# Antibody design against a DUF4157 domain-containing protein

The target is a DUF4157 domain-containing protein from Bacteroidales: MKVYFSRFVPFRPFIAINLLGWIVVRSDHRGKVDEFLIRHEKIHTAQMRELLYVGFYLIYAVEWLVRRIAGGAGAYWRIGFEREAYAYQSQPSYLQERKHFAWLSYWRGR

The starting antibody Fv, with its heavy chain (HC) and light chain (LC) each numbered sequentially: VH: QVQLVQSGAEVKKPGSSVKVSCKASGYTFDDFSMNWVRQAPGQGLEWMGEILTFFGRRYYNEKFKAKATITADKSTSTAYMELSSLRSEDTAVYYCARYGDGPYYVMQYWGQGTTVTVSS VL: DIQMTQSPSSLSASVGDRVTITCRASQDIDDLLNWYQQKPGKAPKLLIYYDDNLESGVPSRFSGSGSGTDFTFTISSLQPEDIATYFCQQHDGITYTFGGGTKVEIK

Folding the sequences together gives this model.
């Protein structure tokens, strides 16, 4: 796992982003890196591997747009990828036990 | 037109608590963290903590972790800081502050300050 | 924790004088240092961010320089409206630390 620091990315309100399995953290917020943030981004890496990386970003963008149109503000919190990541970021063994495409179960929930 | 308007001055007795509010306007509240800074009489500035309003995560200066509780209400675009078990050394002006609009995280916008006086 | 040592604690100068204030960090903070002006009874006002970037609307007589541990704030020609206390502030990505302040007065 590689963590990089940048002064410019990601943009507000985010302090970390997963770029093709590389975790980029705002340098002016590096003290906010903890095990939960790291596990959250590792769950995204697992999601990316299932979707050949580019597929993750395309699906993420489409789902964000759909959620934004359907429900307005708060679309981020309804993204299936994010819901999986938040649900399990506090479980140390989750990545060893994770089932493939676990994020799909959140697409049926409203 | 970013504005941070804080609640009025408070006079409190030792052992009580106080909740200072900071109402934000002129921007999307969730896009920016809210910081709290104090200034004791005749003293410098001390950063107390911040709340990442989008996530609801709070970060504290260790010095104030047991004293202060920082919260936010997204529906009213208002941040709060509650000080517990007040003592005379908690007498200070308390500011809320927001980062600037650019890519740099610097405190460009400040509330007018709330004077909290603790006297027995 | 990173400590900021700001000097001098106060100074008096004549209108038109060049004024220099320094801040020293206890460890390397790259260029993550900001400068604020505070007039009595007022909230601090950001002047310079990330060492040498002048905030919009701030007069060009204000400048900053330095890197690593030693930083300098300069007023090239002191004006009467510059009477204030000036603070440096570091942002190391973990906490924020302010210098003790420098009170600037006109002789």
């Amino acid at each position: 796992m590689k963590v990089y620091f940048s002064r410019f990315v990601p943009f507000r309100p985010f302090i970390a982003i997963n770029l093709l399995g590389w975790i980029v953290v705002r340098s002016d917020h590096r003290g906010k890196v903890d095990e939960f943030l790291i596990r959250h981004e590792k769950i995204h890496t697992a999601q990316m591997r299932e979707l050949l990386y580019v597929g993750f970003y395309l699906i993420y963008a489409v789902e964000w747009l759909v959620r934004r149109i359907a429900g307005g503000a708060g679309a981020y919190w309804r993204i299936g990828f994010e819901r999986e990541a938040y649900a399990y970021q506090s479980q140390p063994s989750y990545l060893q036990e994770r089932k493939h495409f676990a994020w799909l179960s959140y697409w049926r929930g409203r | 037109q970013v504005q941070l308007v804080q609640s009025g001055a408070e006079v409190k007795k030792p052992g009580s608590s106080v909740k200072v509010s900071c109402k934000a306007s002129g921007y999307t509240f969730d896009d920016f963290s809210m910081n709290w800074v104090r200034q004791a009489p005749g003293q410098g500035l001390e950063w107390m903590g911040e709340i990442l309003t989008f996530f609801g995560r709070r970060y504290y200066n260790e010095k104030f972790k047991a004293k202060a509780t920082i919260t936010a209400d997204k529906s009213t675009s208002t941040a709060y800081m509650e000080l517990s078990s007040l003592r005379s050394e908690d007498t200070a002006v308390y500011y809320c502050a927001r980062y600037g609009d650019g890519p740099y995280y610097v405190m460009q916008y400040w509330g007018q300050g709330t004077t909290v006086t603790v006297s027995s | 924790d990173i400590q900021m040592t700001q000097s001098p604690s106060s100074l008096s100068a004549s209108v038109g004088d060049r004024v220099t204030i320094t801040c020293r960090a206890s460890q390397d903070i790259d260029d993550l240092l900001n400068w604020y002006q505070q007039k009595p009874g007022k909230a601090p006002k950001l002047l310079i961010y990330y060492d040498d970037n002048l905030e919009s609307g701030v007069p060009s007589r204000f400048s900053g320089s330095g890197s690593g541990t030693d930083f300098t704030f300069t007023i090239s020609s002191l004006q009467p409206e510059d009477i204030a206390t000036y603070f440096c502030q570091q942002h190391d990505g973990i906490t924020y630390t302010f210098g003790g302040g420098t009170k600037v007065e006109i002789k």

Every structure and outcome here is a computed prediction; none has been measured.

## The CDR loops around target Arg12 and Pro13

Round 1 combines HC F54Y, HC Y105H and LC I94V, and is predicted to destabilize the complex severely. In the starting design, our first template, HC Phe54 rests against target Pro13, Phe14, Tyr76 and Trp77. HC Tyr105 lies against target Arg12, Arg26, Asp28 and His29, and LC Ile94 meets target Gly31. The variant cannot be placed reliably, so no single mutation can be blamed, and the template stays.

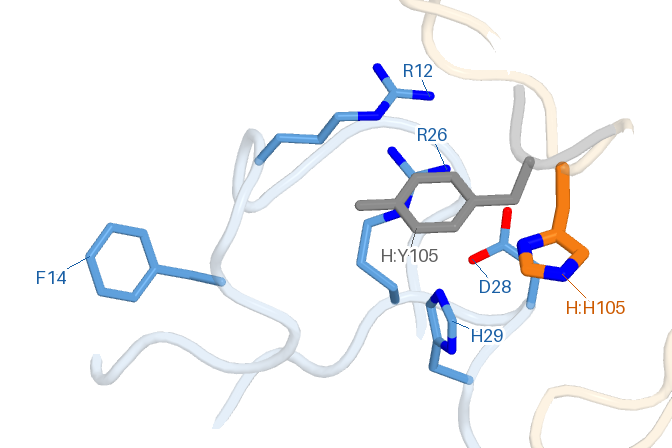
HC Y105H, laid onto the template's pose, with the old side chain gray, the new one orange, and target Arg12, Phe14, Arg26, Asp28 and His29 blue. Throughout, dashed lines are the polar contacts of just the one model drawn; the text follows the consensus of the predictions, so the two can differ.

Round 2 tests HC G100D, which is predicted to be deleterious and is dropped. This CDR-H3 glycine hydrogen bonds through its backbone to target Arg12. An acid near an arginine sounds attractive, but glycine permits backbone shapes that other residues adopt less easily. The loop may need that freedom, although the variant's pose is too uncertain to tell.

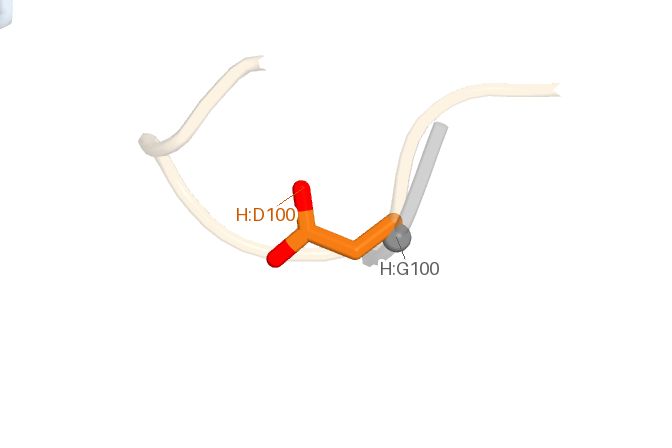
HC G100D, with no target residue near enough to be drawn.

In round 3, HC D31M is predicted to stabilize the complex. The CDR-H1 aspartate only grazes target Arg12 and Pro13, whereas methionine packs against both. Its flexible, nonpolar side chain plausibly suits the proline ring and the arginine's hydrocarbon stem. A hydrogen bond from LC Tyr50 to target Asp28 is lost, yet this variant becomes the template.

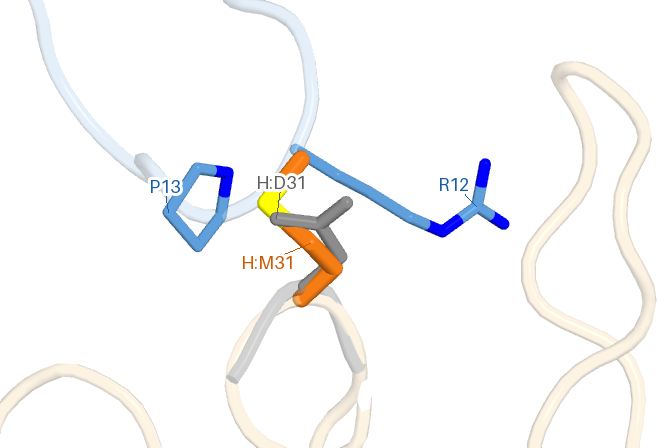
HC D31M beside target Arg12 and Pro13.

## The charged surface: target Arg7, Arg12, Lys32 and Asp34

Round 4 brings together HC Y59E, HC P103S and LC D30E, a set predicted to be strongly deleterious. In the template, HC Tyr59 lies against target Lys32, the HC Pro103 backbone hydrogen bonds to target Arg26, and LC Asp30 forms a salt bridge with target Arg7. No dependable model shows what becomes of these contacts, and the set is discarded.

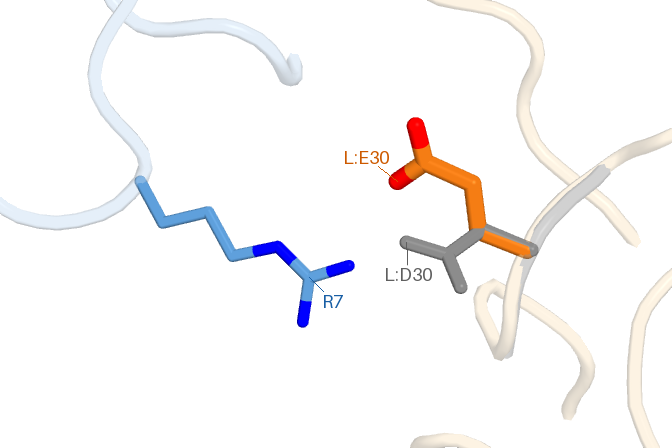
LC D30E near target Arg7, laid onto the template's pose.

HC Y99E, in round 5, is predicted to destabilize the complex greatly and is not kept. The CDR-H3 tyrosine scarcely reaches target Arg12 and His29, while glutamate makes a salt bridge with the first and a hydrogen bond with the second. However, it also sits near the like charge of target Asp28. HC Glu50 and HC Tyr105 lose their packing against target Lys32 and Arg12, respectively, and HC Pro103 loses its bond to target Arg26. In this template, the costs appear to outweigh the new bonds.

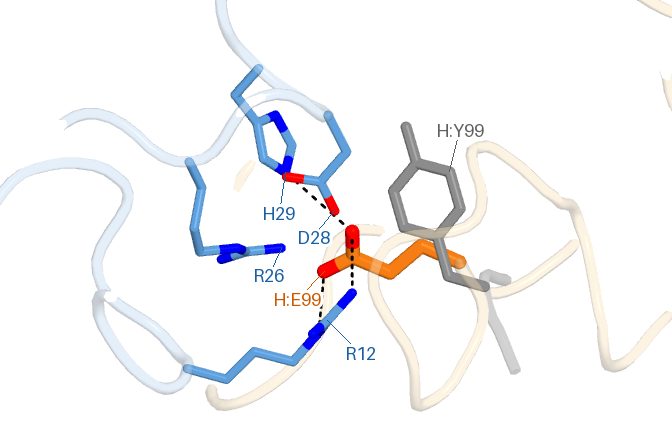
HC Y99E among target Arg12, Arg26, Asp28 and His29.

Round 6 makes HC R57Y, predicted to be highly deleterious. The CDR-H2 arginine forms a salt bridge with target Asp34, which an uncharged tyrosine cannot reproduce. Losing that pairing is the likely cause, though the variant has no trustworthy pose. The template keeps its arginine.

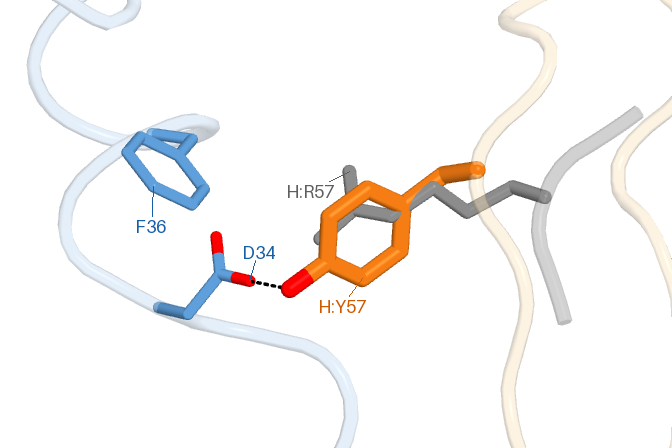
HC R57Y with target Asp34 and Phe36.

With LC D30Y, round 7 is predicted to destabilize the complex sharply. Tyrosine removes the charge that pairs this CDR-L1 position with target Arg7, and adds considerable bulk. Either could matter, since the new contacts cannot be modelled with confidence. The mutation is dropped.

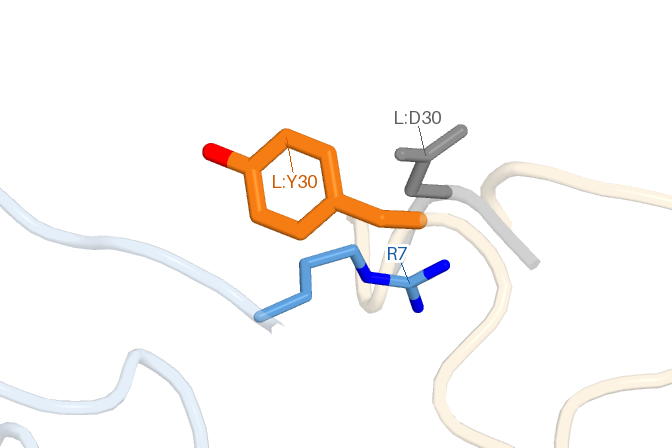
LC D30Y next to target Arg7.

Round 8 tests HC Y59E alone, and it is predicted to be very deleterious. Glutamate might seem a natural partner for target Lys32, but HC Glu50 already pairs with that lysine. Trading the tyrosine's packing surface for another acid may simply crowd negative charges, though the pose is unresolved. This mutation could by itself account for round 4, leaving its companions there unjudged. The template is unchanged.

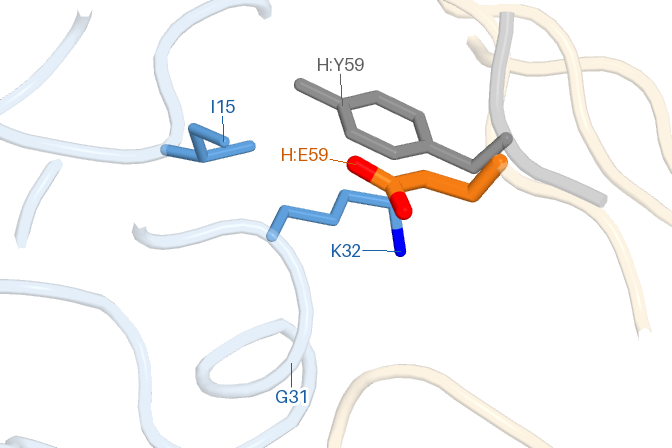
HC Y59E, laid onto the template's pose, with target Ile15, Gly31 and Lys32.

## CDR-L3 and the heavy-chain loops around target Arg30 and Arg12

Round 9 combines HC F55N, HC Y99E and LC D92Y, and is predicted to be neutral. HC Phe55 nestles against target Phe14, Tyr76 and Trp77, while asparagine contacts target Trp77 and Tyr86. HC Glu99 again pairs with target Arg12. LC Tyr92 only brushes target Arg30, giving up the aspartate's backbone hydrogen bond.

Nearby, LC Gly93 loses its backbone bonds to target Arg30 and Gly31, while LC Tyr96 gains a hydrogen bond to target Lys32. The other two mutations apparently offset the cost of HC Y99E, but the template stays.

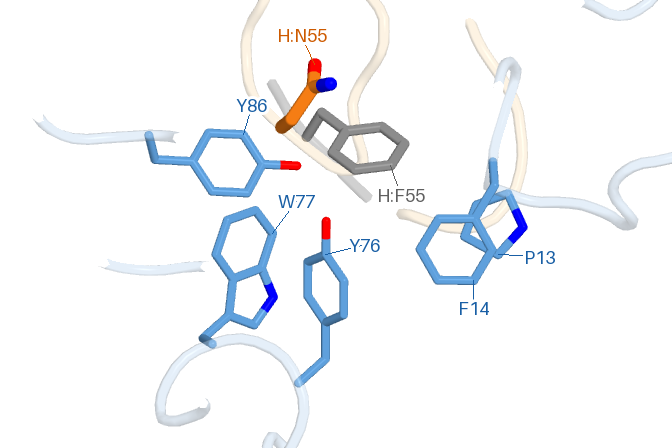
HC F55N with target Pro13, Phe14, Tyr76, Trp77 and Tyr86.

HC D30I, HC Y104N and LC D92Y, in round 10, are predicted to leave stability about the same. HC position 30 hardly touches target Pro13 with either side chain. HC Asn104 makes a backbone hydrogen bond to target Arg12, which the tyrosine only skirted, and LC Tyr92 exchanges a backbone bond to target Arg30 for packing.

LC Tyr50 and Tyr96 gain hydrogen bonds to target Asp28 and Lys32, respectively. Losses, including HC Phe54's packing against target Phe14, seem to cancel the gains, and nothing is carried forward.

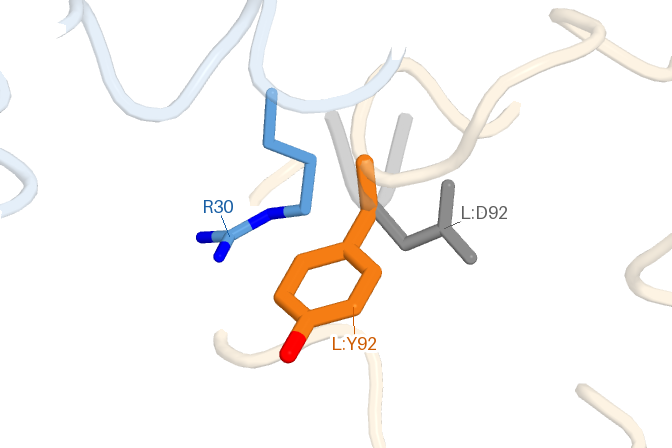
LC D92Y beside target Arg30.

Round 11 joins HC Y99E, LC D92Y and LC I94L, and the combination is predicted to be beneficial. HC Glu99 makes the same contacts as in round 5, with the same losses around it. Now, however, LC Tyr92 lies against target Arg30, and LC Leu94 meets target Gly31 and Lys32, where the template's isoleucine leaned on target Arg30. LC Tyr96 bonds to target Lys32, and HC Tyr104 gains packing and a hydrogen bond with target Arg7.

Comparison with round 5 shows that the two LC mutations together reverse the outcome, perhaps by fitting CDR-L3 more closely along the target. Neither is tested alone. All three mutations enter the template.

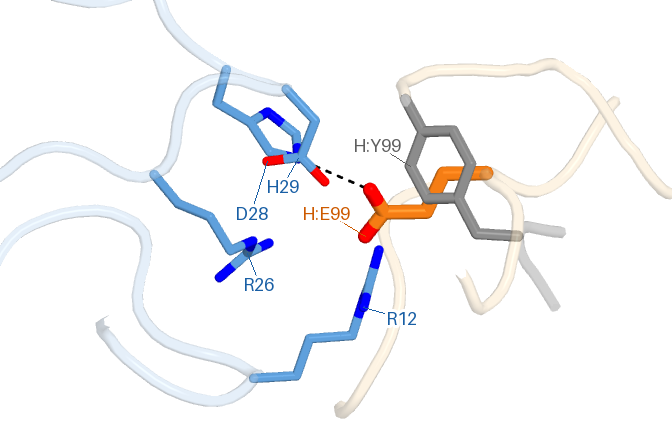
HC Y99E with target Arg12, Arg26, Asp28 and His29.

## CDR-H2 between target Lys32 and the aromatic patch

In round 12, HC E50S, HC Y59F and HC Y105Q are predicted to destabilize the complex substantially. The short, neutral HC Ser50 gives up the salt bridge to target Lys32, while HC Phe59 still packs against that lysine. HC Gln105 keeps contact with target Asp28 but not His29, and hydrogen bonds from CDR-H3 to target His29 and Arg7 disappear. The missing salt bridge is a plausible contributor, but its share is unknown. The set is rejected.

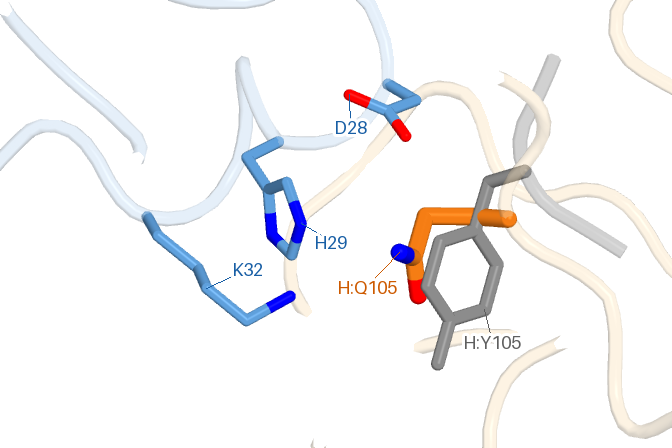
HC Y105Q with target Asp28, His29 and Lys32.

Round 13 introduces HC F55T, HC Y59I and HC Y104L, together predicted to be severely deleterious. Each removes an aromatic ring from the interface: HC Phe55 from the target patch of Pro13, Phe14, Tyr76 and Trp77, HC Tyr59 from target Lys32, and HC Tyr104 from target Arg7. Smaller side chains may cover these surfaces poorly, but no reliable pose confirms this. The template stands.

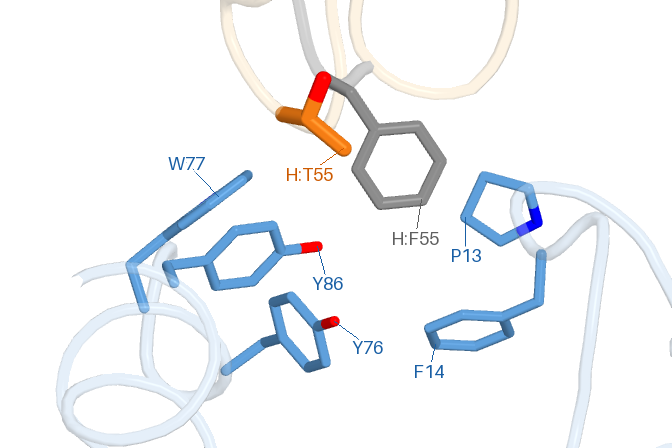
HC F55T with target Pro13, Phe14, Tyr76, Trp77 and Tyr86.

For round 14, the mutations are HC F32Y, HC L52D and HC F55Y, and they are predicted to destabilize the complex greatly. HC Tyr32 preserves packing against target Arg12. HC Tyr55 stays on the aromatic patch, reaches target Tyr86 and hydrogen bonds to the backbone of target Ile15. HC Asp52, however, loses the leucine's packing against target Ile15 and Lys32, and the bonds from HC Gly102 to target Arg12 and LC Tyr96 to target Lys32 also go. Placing a charge at a nonpolar contact is a reasonable suspect, though it is not isolated. None of the three is kept.

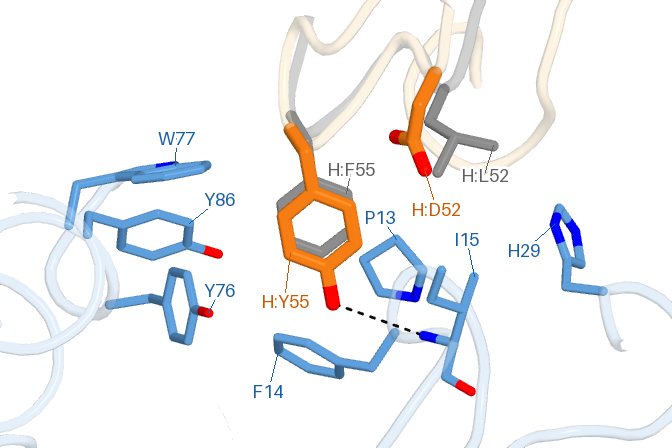
HC F55Y and HC L52D with target residues including Phe14, Ile15, Tyr76, Trp77 and Tyr86.

## The loops facing target Arg7, Arg12 and Pro13

Round 15 combines HC G102S, HC Y104N and LC L32F, and is predicted to stabilize the complex. HC Ser102 retains the glycine's backbone bond to target Arg12. HC Asn104 largely lets go of target Arg7, which instead pairs with LC Asp31 and rests against LC Tyr50. LC Phe32 packs against target Ser27 and Arg30, where leucine made only glancing contact with the arginine.

LC Tyr92 also gains a backbone bond to target Arg30, while HC Tyr105 loses its packing against target Asp28 and His29. More aromatic surface around target Arg30 may explain the gain, but the credit belongs to the set, which becomes the template.

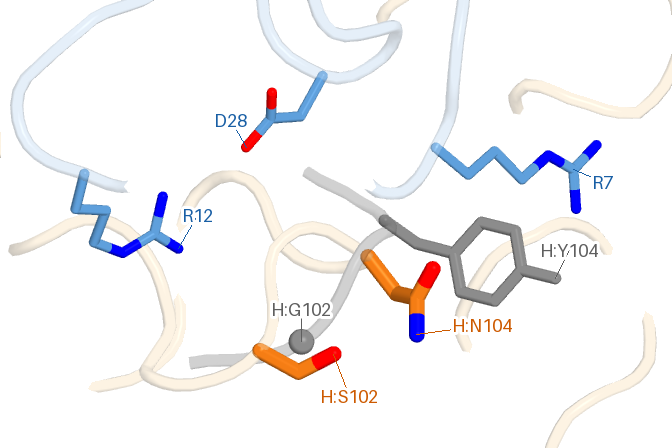
HC Y104N and HC G102S with target Arg7, Arg12 and Asp28.

HC F32I, HC S33G and HC F55V make up round 16, predicted to be strongly deleterious. In the template, HC Phe32 lies against target Arg12, HC Ser33 scarcely meets target His29, and HC Phe55 covers the aromatic patch. Branched aliphatic side chains may substitute poorly for flat rings, and glycine may loosen CDR-H1. The variant's placement is too uncertain to separate these ideas, and it is discarded.

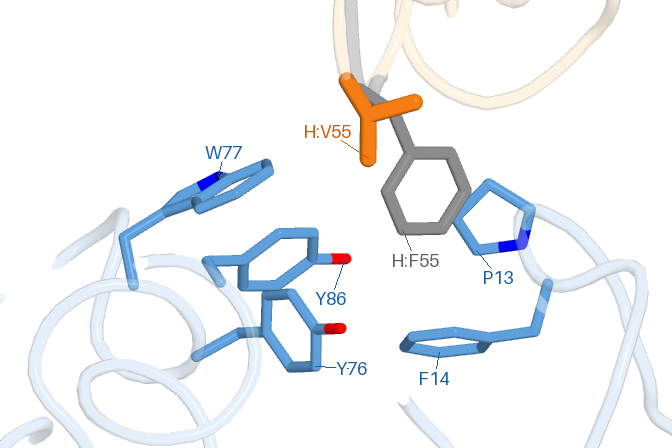
HC F55V, laid onto the template's pose, with target Pro13, Phe14, Tyr76, Trp77 and Tyr86.

## The interface as a whole

The best design is the template from round 15: VH: QVQLVQSGAEVKKPGSSVKVSCKASGYTFDMFSMNWVRQAPGQGLEWMGEILTFFGRRYYNEKFKAKATITADKSTSTAYMELSSLRSEDTAVYYCAREGDSPNYVMQYWGQGTTVTVSS VL: DIQMTQSPSSLSASVGDRVTITCRASQDIDDFLNWYQQKPGKAPKLLIYYDDNLESGVPSRFSGSGSGTDFTFTISSLQPEDIATYFCQQHYGLTYTFGGGTKVEIK

It carries HC D31M, Y99E, G102S and Y104N, together with LC L32F, D92Y and I94L. Its complex is predicted to be far more stable than the starting one, and the interface is modelled with moderate confidence.

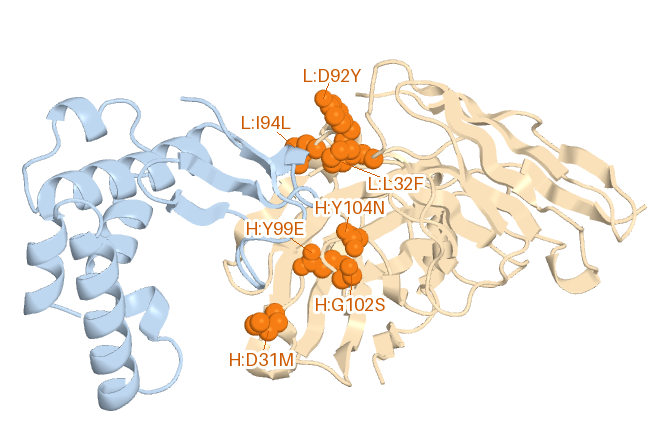
The whole final complex, with the target pale blue, the binder pale orange, and side chains that differ from the start as orange spheres.

The predictions favor a binder with a largely nonpolar face on CDR-H2: aromatic rings at HC 54 and 55 over target Pro13, Phe14, Tyr76 and Trp77, and leucine at HC 52 against target Ile15. They also favor packing against the target's basic residues. HC Met31 and Phe32 cover target Arg12, LC Phe32 and Tyr92 cover target Arg30, and HC Tyr59 and LC Leu94 cover target Lys32. Of the adopted mutations, only HC D31M shows a predicted benefit on its own.

The favored charges are specific: arginine at HC 57 for target Asp34, glutamate at HC 50 for target Lys32, and aspartates in CDR-L1 near target Arg7, with LC Asp31 making the final salt bridge. Glutamate at HC 99 pairs with target Arg12 and Arg26 but lies close to target Asp28, and it enters an improved design only alongside LC D92Y and I94L. Small residues at HC 100 and 102 supply backbone bonds to target Arg12.

The predictions argue against adding an acid merely because a basic residue is near, as at HC 59 and 100, and against exchanging HC Arg57 or LC Asp30 for tyrosine. More tentatively, since the evidence comes from combined mutations, they disfavor a charge at HC 52 and the removal of several contacting aromatic rings at once.